# Side-chain replacements in a nanobody directed at a ribbon-helix-helix protein

The starting design is a 119-residue nanobody (VHH) that lies across a largely helical surface of its target, a ribbon-helix-helix domain-containing protein from Pseudomonadota. Nothing here was measured: the structures and all effects on binding are computed.

Target sequence: MCYVFAGQSPESYDFISRSVRLGGHSTSVRLEAKFWTIIDDIAEKQHMTTGQFLSLLYDEATELHGEVSNFASLLRCSCVMYLSQPADVINTAKHQLRVQAH

Starting design: EVQLVESGGGLVQPGGSLRLSCAASGFLVILTILSWVRQAPGKGLEWVATIGLNPSDKDYVDSVKGRFTISRDNAKKSLYLQMNSLRAEDTAVYYCAKYDVEKGYFDSRGQGTLVTVSS

Predicted structure:
Amino acid sequence: MCYVFAGQSPESYDFISRSVRLGGHSTSVRLEAKFWTIIDDIAEKQHMTTGQFLSLLYDEATELHGEVSNFASLLRCSCVMYLSQPADVINTAKHQLRVQAH
Amino acid sequence: EVQLVESGGGLVQPGGSLRLSCAASGFLVILTILSWVRQAPGKGLEWVATIGLNPSDKDYVDSVKGRFTISRDNAKKSLYLQMNSLRAEDTAVYYCAKYDVEKGYFDSRGQGTLVTVSS
Repeated sequence: MCYVFAGQSPESYDFISRSVRLGGHSTSVRLEAKFWTIIDDIAEKQHMTTGQFLSLLYDEATELHGEVSNFASLLRCSCVMYLSQPADVINTAKHQLRVQAH
Repeated sequence: EVQLVESGGGLVQPGGSLRLSCAASGFLVILTILSWVRQAPGKGLEWVATIGLNPSDKDYVDSVKGRFTISRDNAKKSLYLQMNSLRAEDTAVYYCAKYDVEKGYFDSRGQGTLVTVSS
């Protein structure tokens, strides 16, 4: 195993549960600590609390798919999407603009 | 179904102001990079502005810097363009577009909203 991966602090992947309000109900969400760090960063960058971000994401996902059967999995996948977006948003917009008519 | 619905266009005199809105649905809006583009009569599409997931990550085509401000309200699933000090060359149909992570380019637009800057 590469030293970089084995050198991670165990605390970074310990499970942490947070109580959150989703769809008007309190529920518990359990994620590895590293994902909470990323989620907190996403929310901060969008000028909202983590709770507000989670509630909005849950509502959007429910509207899109009718229900959310595994919110923790949605959150992990959302973190991956967030980290994989292009660093140069401006260059992408300038060079890769395509428009489809309805 | 992805929907992007632009509004707020109209006829305005040079030096005037307009605020464009885009109502978005059918995708995870809060996790999507959004843009304004425009098409002047008889011309191709021109990129106007982009806003990232961090609202501070934004930029503009040089011709509108200092005059236009892009913003978003994720609670309302809306994208905005505040246009000040309008000029005749800003006359165009304005469209919003979303970034598609899987395809690697901006796609999808609505019918657009017409901005006419004329005396």

Numbering is sequential along each chain, not by an antibody scheme. In CDR1, Leu28, Ile30 and Leu31 cover a hydrophobic patch that includes target Phe53, Leu56 and Leu57. CDR2 meets target Lys45, Gln46 and Tyr82, while CDR3 and framework residues such as Trp47 follow the target's C-terminal stretch from Pro86 onward. Each candidate is made from, and compared with, the best design so far, called the template.

## 1. F27S

The CDR1 replacement F27S is predicted to bind far worse. Binder Phe27 only grazes target Leu64, yet with serine the nanobody cannot be placed reliably on the target. So slight a contact does not explain the loss; the ring may instead support the shape of the loop.

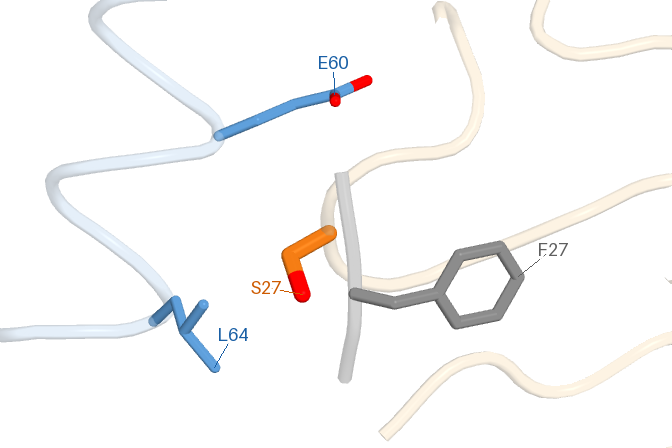
F27S near target Glu60 and Leu64, with the old side chain gray, the new one orange and target residues blue. Here and below, any dashes link polar atoms that lie close in one sampled model; the text counts only contacts that most of the models share.

## 2. L31Y + Y99W

With L31Y + Y99W, predicted affinity decreases. Binder Tyr31 adds contacts with target Leu57 and Met81 but lacks leucine's backbone hydrogen bond to Gln85. In CDR3, Trp99 keeps target Thr92 and trades Pro86 for Ala93 and Gln96. Binder Ile33 also leaves target Gln85 and Pro86, suggesting that the added bulk disturbs the fit at this loop.

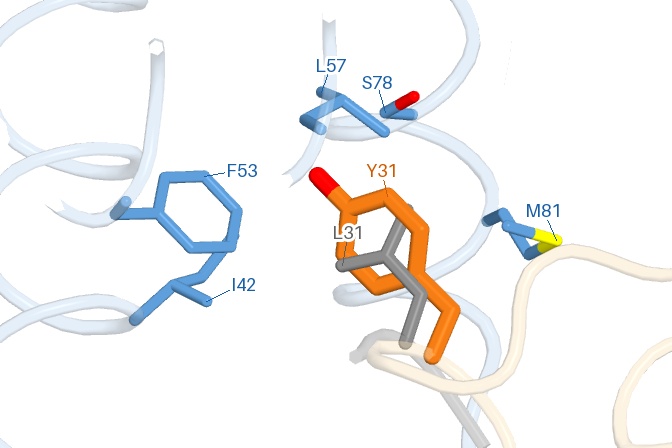
L31Y among target Phe53, Leu57, Ser78 and Met81.

## 3. L53Q + K103L

The candidate L53Q + K103L is inferior by the score. In CDR2, Gln53 gains a backbone hydrogen bond to target Gln46 but gives up leucine's packing against Tyr82. Binder position 103, in CDR3, has no lasting contact as lysine or leucine. The lost nonpolar contact may matter, although neither replacement is tested alone.

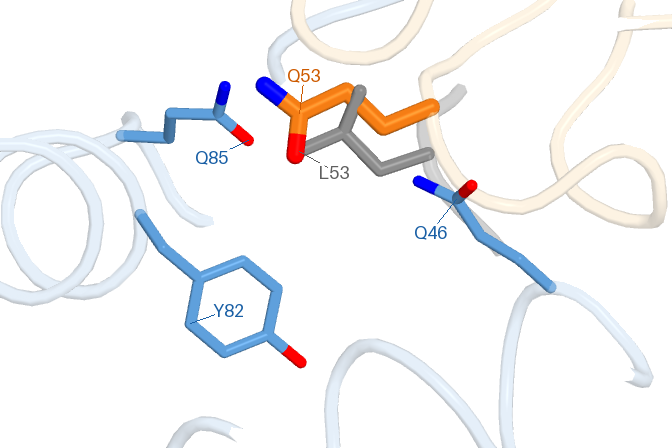
L53Q beside target Gln46, Tyr82 and Gln85.

## 4. L53V

The replacement L53V is predicted to strengthen binding. Like glutamine, binder Val53 makes the backbone hydrogen bond to target Gln46, but it also stays against Tyr82. A shorter nonpolar side chain seems to allow both, outweighing hydrogen bonds lost elsewhere to target Gln96 and His102. This candidate becomes the template.

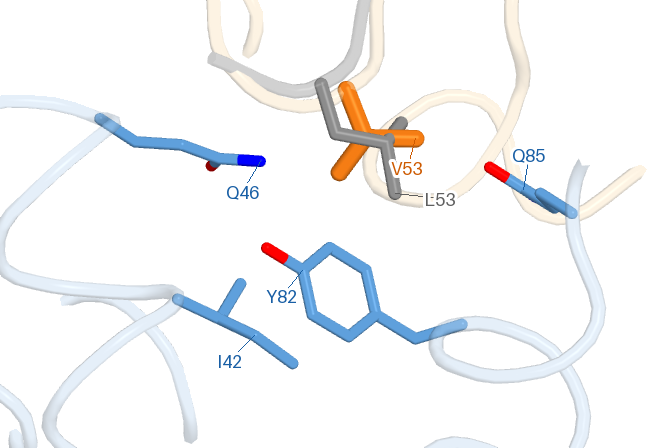
L53V with target Ile42, Gln46, Tyr82 and Gln85.

## 5. L28I + S35N

Together, L28I + S35N are predicted to be harmless, with no clear benefit. In CDR1, Ile28 keeps leucine's contacts with target Leu57, Glu60 and Ala61 and adds Leu64. Binder Asn35 reaches target Leu97, whereas serine only brushes Ala93. Losses at target Val89 and Gln96 may offset these gains, and neither replacement is carried forward.

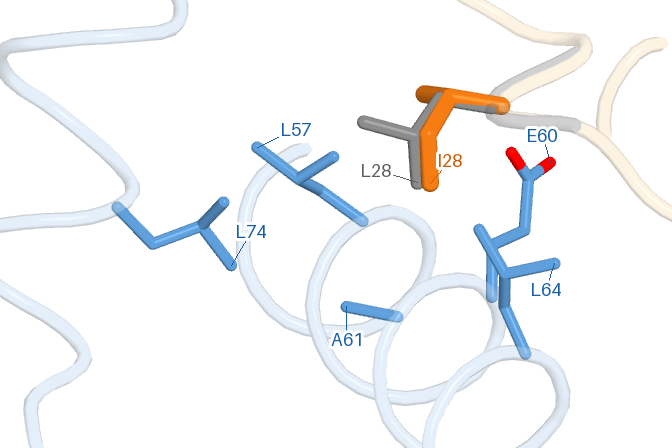
L28I facing target Leu57, Glu60, Ala61 and Leu64.

## 6. Y99F

Y99F is predicted to weaken binding. Binder Tyr99 rests against target Pro86 and Thr92, whereas phenylalanine meets Ala93 in a shifted pose, and binder Leu31 loses its backbone hydrogen bond to target Gln85. The hydroxyl may help position the ring, though no hydrogen bond from it to the target is apparent.

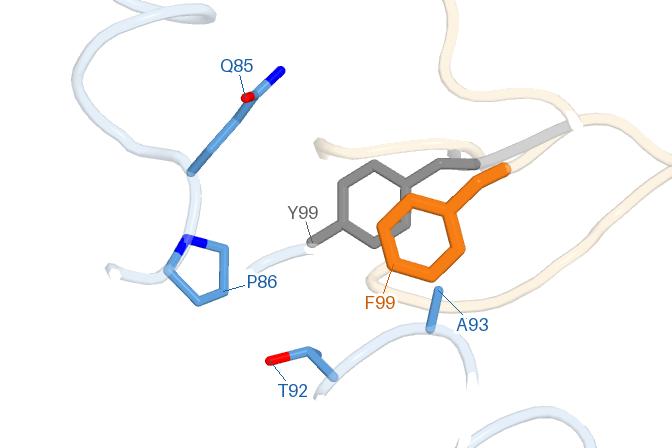
Y99F near target Gln85, Pro86, Thr92 and Ala93.

## 7. L31N + I33E

Predicted affinity decreases sharply with L31N + I33E. In the template's CDR1, Leu31 contacts target Phe53, Leu57 and Ser78, and Ile33 lies against target Gln85 and Val89. The candidate has no dependable binding pose. Burying an amide and a charge on this largely nonpolar surface is probably costly, since both must shed water.

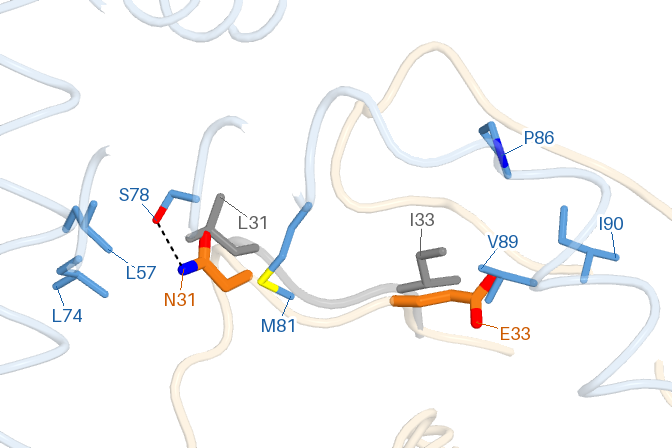
L31N + I33E with target Leu57, Ser78, Met81, Pro86 and Val89.

## 8. L31N

On its own, L31N is predicted to bind far worse. Binder Asn31 hydrogen-bonds to target Ser78 and touches Met81, but loses Phe53, Leu57 and the backbone bond to Gln85. This replacement thus suffices for a large loss without I33E, and a new polar bond appears to be poor compensation for hydrophobic burial.

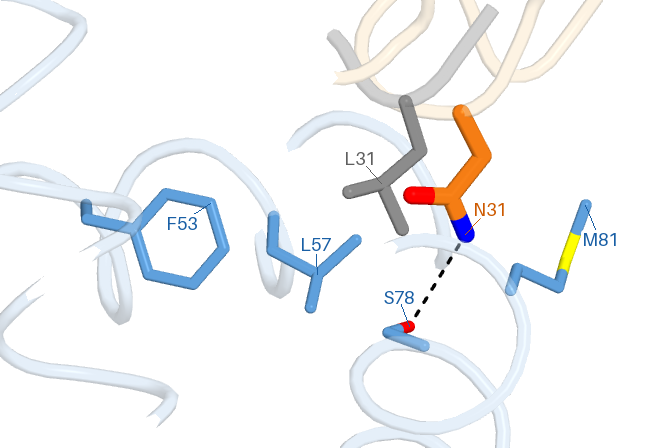
L31N among target Phe53, Leu57, Ser78 and Met81.

## 9. I30A + V101S

The pair I30A + V101S is predicted to be harmful. Binder Ala30 keeps the backbone hydrogen bond to target Gln46 but loses the one to Glu60, along with isoleucine's packing against Phe53, Leu56, Leu57 and Glu60. In CDR3, Ser101 only skims target Met81 and Gln85, where valine sits closely. Both replacements remove nonpolar surface, so either could be responsible.

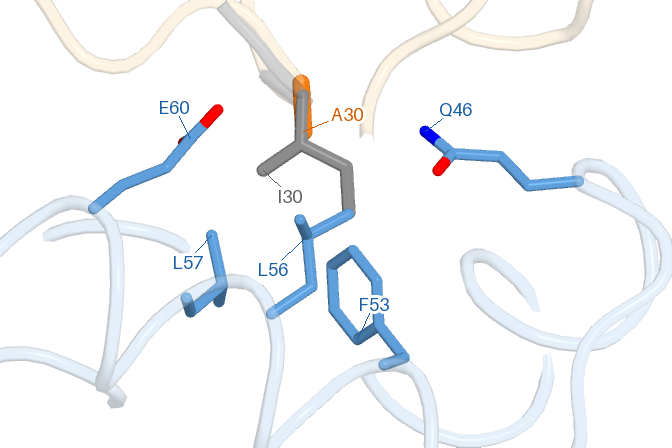
I30A opposite target Gln46, Phe53, Leu56, Leu57 and Glu60.

## 10. Y99L

By the score, Y99L is inferior to the template. Binder Leu99 gives up target Pro86 and Thr92 for a glancing contact with Ala93, and the backbone bond from binder Leu31 to target Gln85 disappears again. Taken with Y99F, this suggests that hydrophobicity alone cannot substitute for tyrosine.

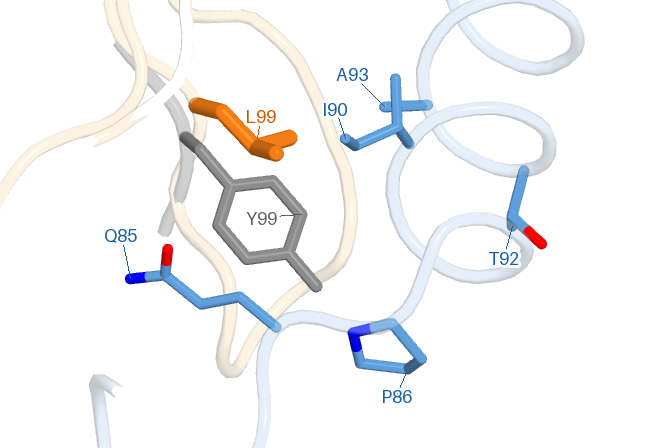
Y99L near target Gln85, Pro86, Thr92 and Ala93.

## 11. Y99P + Y105L

Combining Y99P + Y105L is predicted to weaken binding greatly. In CDR3, Pro99 makes no stable contact, and Leu105 scarcely reaches target Gln96, against which tyrosine rests. The nanobody shifts, and CDR1 loses contacts with target Phe53 and Leu57. Proline may distort the CDR3 backbone, but its share of the loss is not isolated.

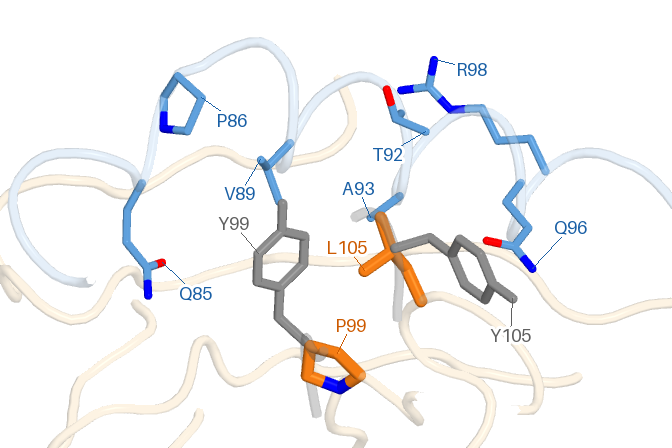
Y99P + Y105L with target Pro86, Thr92, Gln96 and Arg98.

## 12. G26Y + N54H

The candidate carrying G26Y + N54H is predicted to bind worse. In CDR1, glycine's faint contact with target Leu64 gives way to tyrosine packing and a backbone hydrogen bond at Glu63. In CDR2, His54 keeps target Lys45 and adds packing and a hydrogen bond with Tyr82. Although binder Thr50 loses target Val89, the contacts mostly grow and do not explain the outcome.

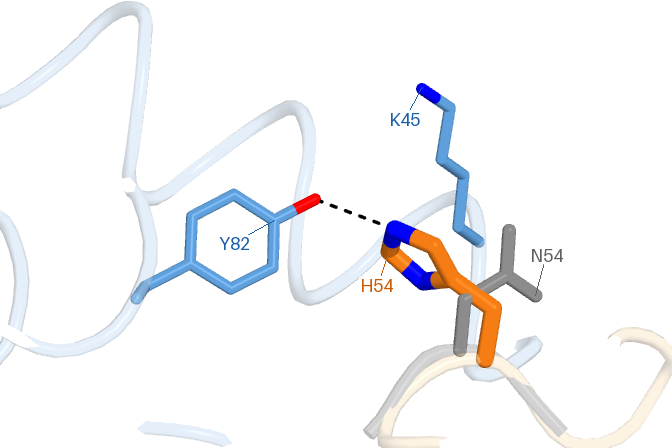
N54H beside target Lys45 and Tyr82.

## 13. N54D + Y99F

Predicted affinity decreases for N54D + Y99F. The contacts offer no explanation: binder Asp54 still touches target Lys45, without forming a salt bridge, and binder Phe99 this time retains target Pro86 and Thr92. The result agrees with Y99F alone and leaves the effect of aspartate unresolved.

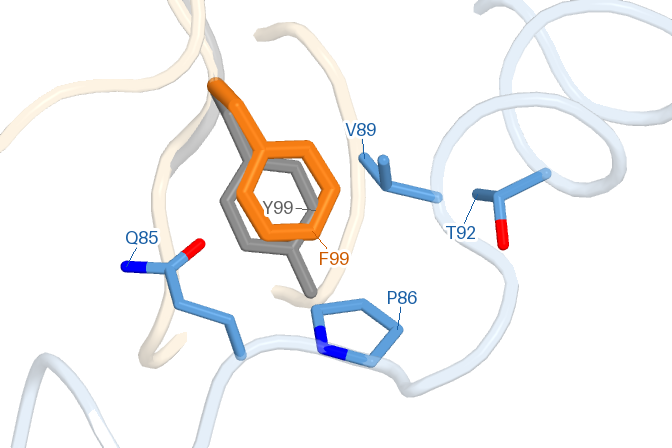
Y99F with target Gln85, Pro86, Val89 and Thr92.

## 14. I30Y

The replacement I30Y is predicted to be very harmful. Binder Tyr30 covers the same target residues as isoleucine, namely Phe53, Leu56, Leu57 and Glu60. However, both it and binder Val29 lose their backbone hydrogen bonds to target Glu60. The larger ring probably displaces the CDR1 backbone from its seat on the helix.

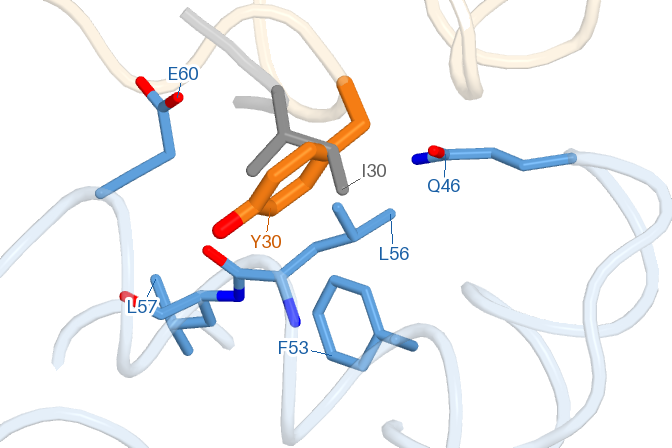
I30Y against target Gln46, Phe53, Leu56, Leu57 and Glu60.

## 15. F27V + D59I

F27V + D59I is far inferior by the score. Binder Val27, like phenylalanine, only grazes target Glu60 and Leu64. In CDR2, Ile59 keeps target Ile90 and adds Lys94, while binder Leu31 loses target Phe53 and binder Trp47 loses target Ile90. The parallel with F27S suggests a structural role for the ring, though D59I may contribute.

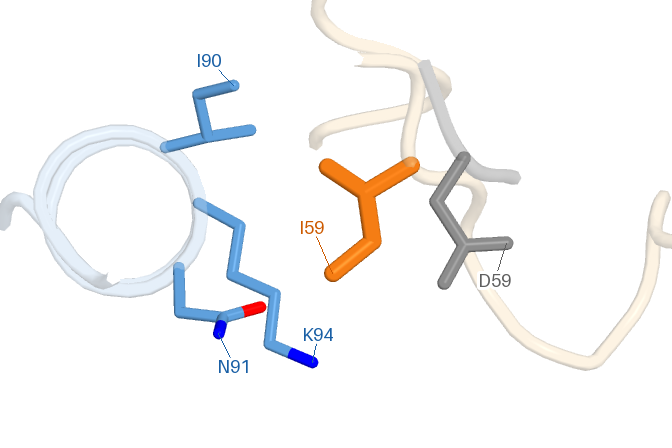
D59I near target Ile90, Asn91 and Lys94.

## 16. P55V + Y105V

With P55V + Y105V, predicted affinity increases. In CDR2, Val55 keeps proline's contact with target Gln46, adds His47 and forms a main-chain hydrogen bond with Lys45, plausibly because valine has the backbone NH that proline lacks. Binder Val105 retains target Gln96 and adds Arg98. The gain cannot be assigned to either alone, and both join L53V in the template.

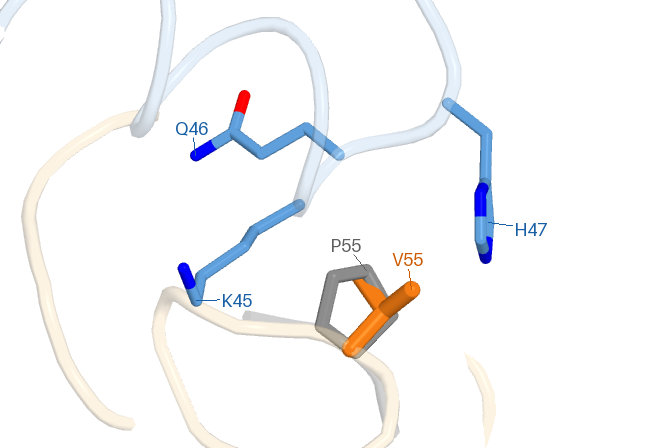
P55V alongside target Lys45, Gln46 and His47.

## 17. L28Y

The L28Y candidate is predicted to bind better. Binder Tyr28 preserves leucine's contacts in this template with target Leu57, Glu60, Ala61 and Leu64, extends to Leu74 and hydrogen-bonds to His65. The site seems to suit a long ring with a polar tip. Backbone hydrogen bonds also form elsewhere with target Gln96 and Leu97, while that with Arg98 is lost. The replacement is retained.

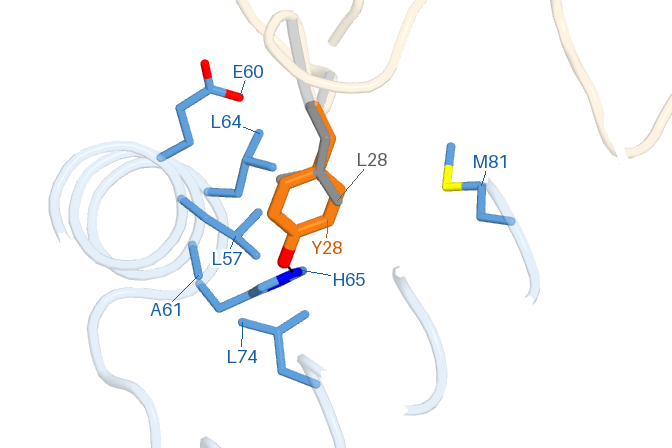
L28Y among target Leu57, Ala61, Leu64, His65 and Leu74.

## The resulting design and the target's preferences

The best design overall carries L28Y + L53V + P55V + Y105V. It is predicted to bind far better than the starting design, and its interface is modelled with confidence.

Final design: EVQLVESGGGLVQPGGSLRLSCAASGFYVILTILSWVRQAPGKGLEWVATIGVNVSDKDYVDSVKGRFTISRDNAKKSLYLQMNSLRAEDTAVYYCAKYDVEKGVFDSRGQGTLVTVSS

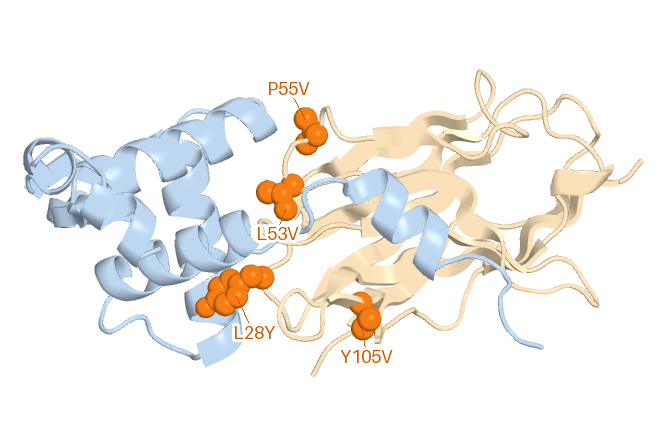
The final complex, with the target pale blue, the binder pale orange and the side chains of L28Y + L53V + P55V + Y105V as orange spheres.

The predictions favor a CDR1 that fits closely over the target's hydrophobic patch at Phe53, Leu56 and Leu57 while keeping its backbone bonded to target Glu60. Binder positions 30 and 31 do best with medium aliphatic side chains, isoleucine and leucine, whereas position 28 has room for a tyrosine that reaches target His65. Binder Phe27 appears worth keeping despite its marginal contact.

In CDR2, the predictions favor compact residues that permit backbone hydrogen bonds to target Lys45 and Gln46: valine at binder position 53, and valine at 55 as tested together with Val105. Along the target's C-terminal stretch, binder Trp47 and Phe106 supply aromatic packing, although neither is varied, and no candidate that replaces binder Tyr99 matches its template.

The changes to avoid in the binder are a small polar residue at position 31, a bulky ring at 30, loss of the ring at 27 and replacement of tyrosine at 99. Added contacts alone do not ensure higher predicted affinity; they seem to help most when the central hydrophobic packing stays in place.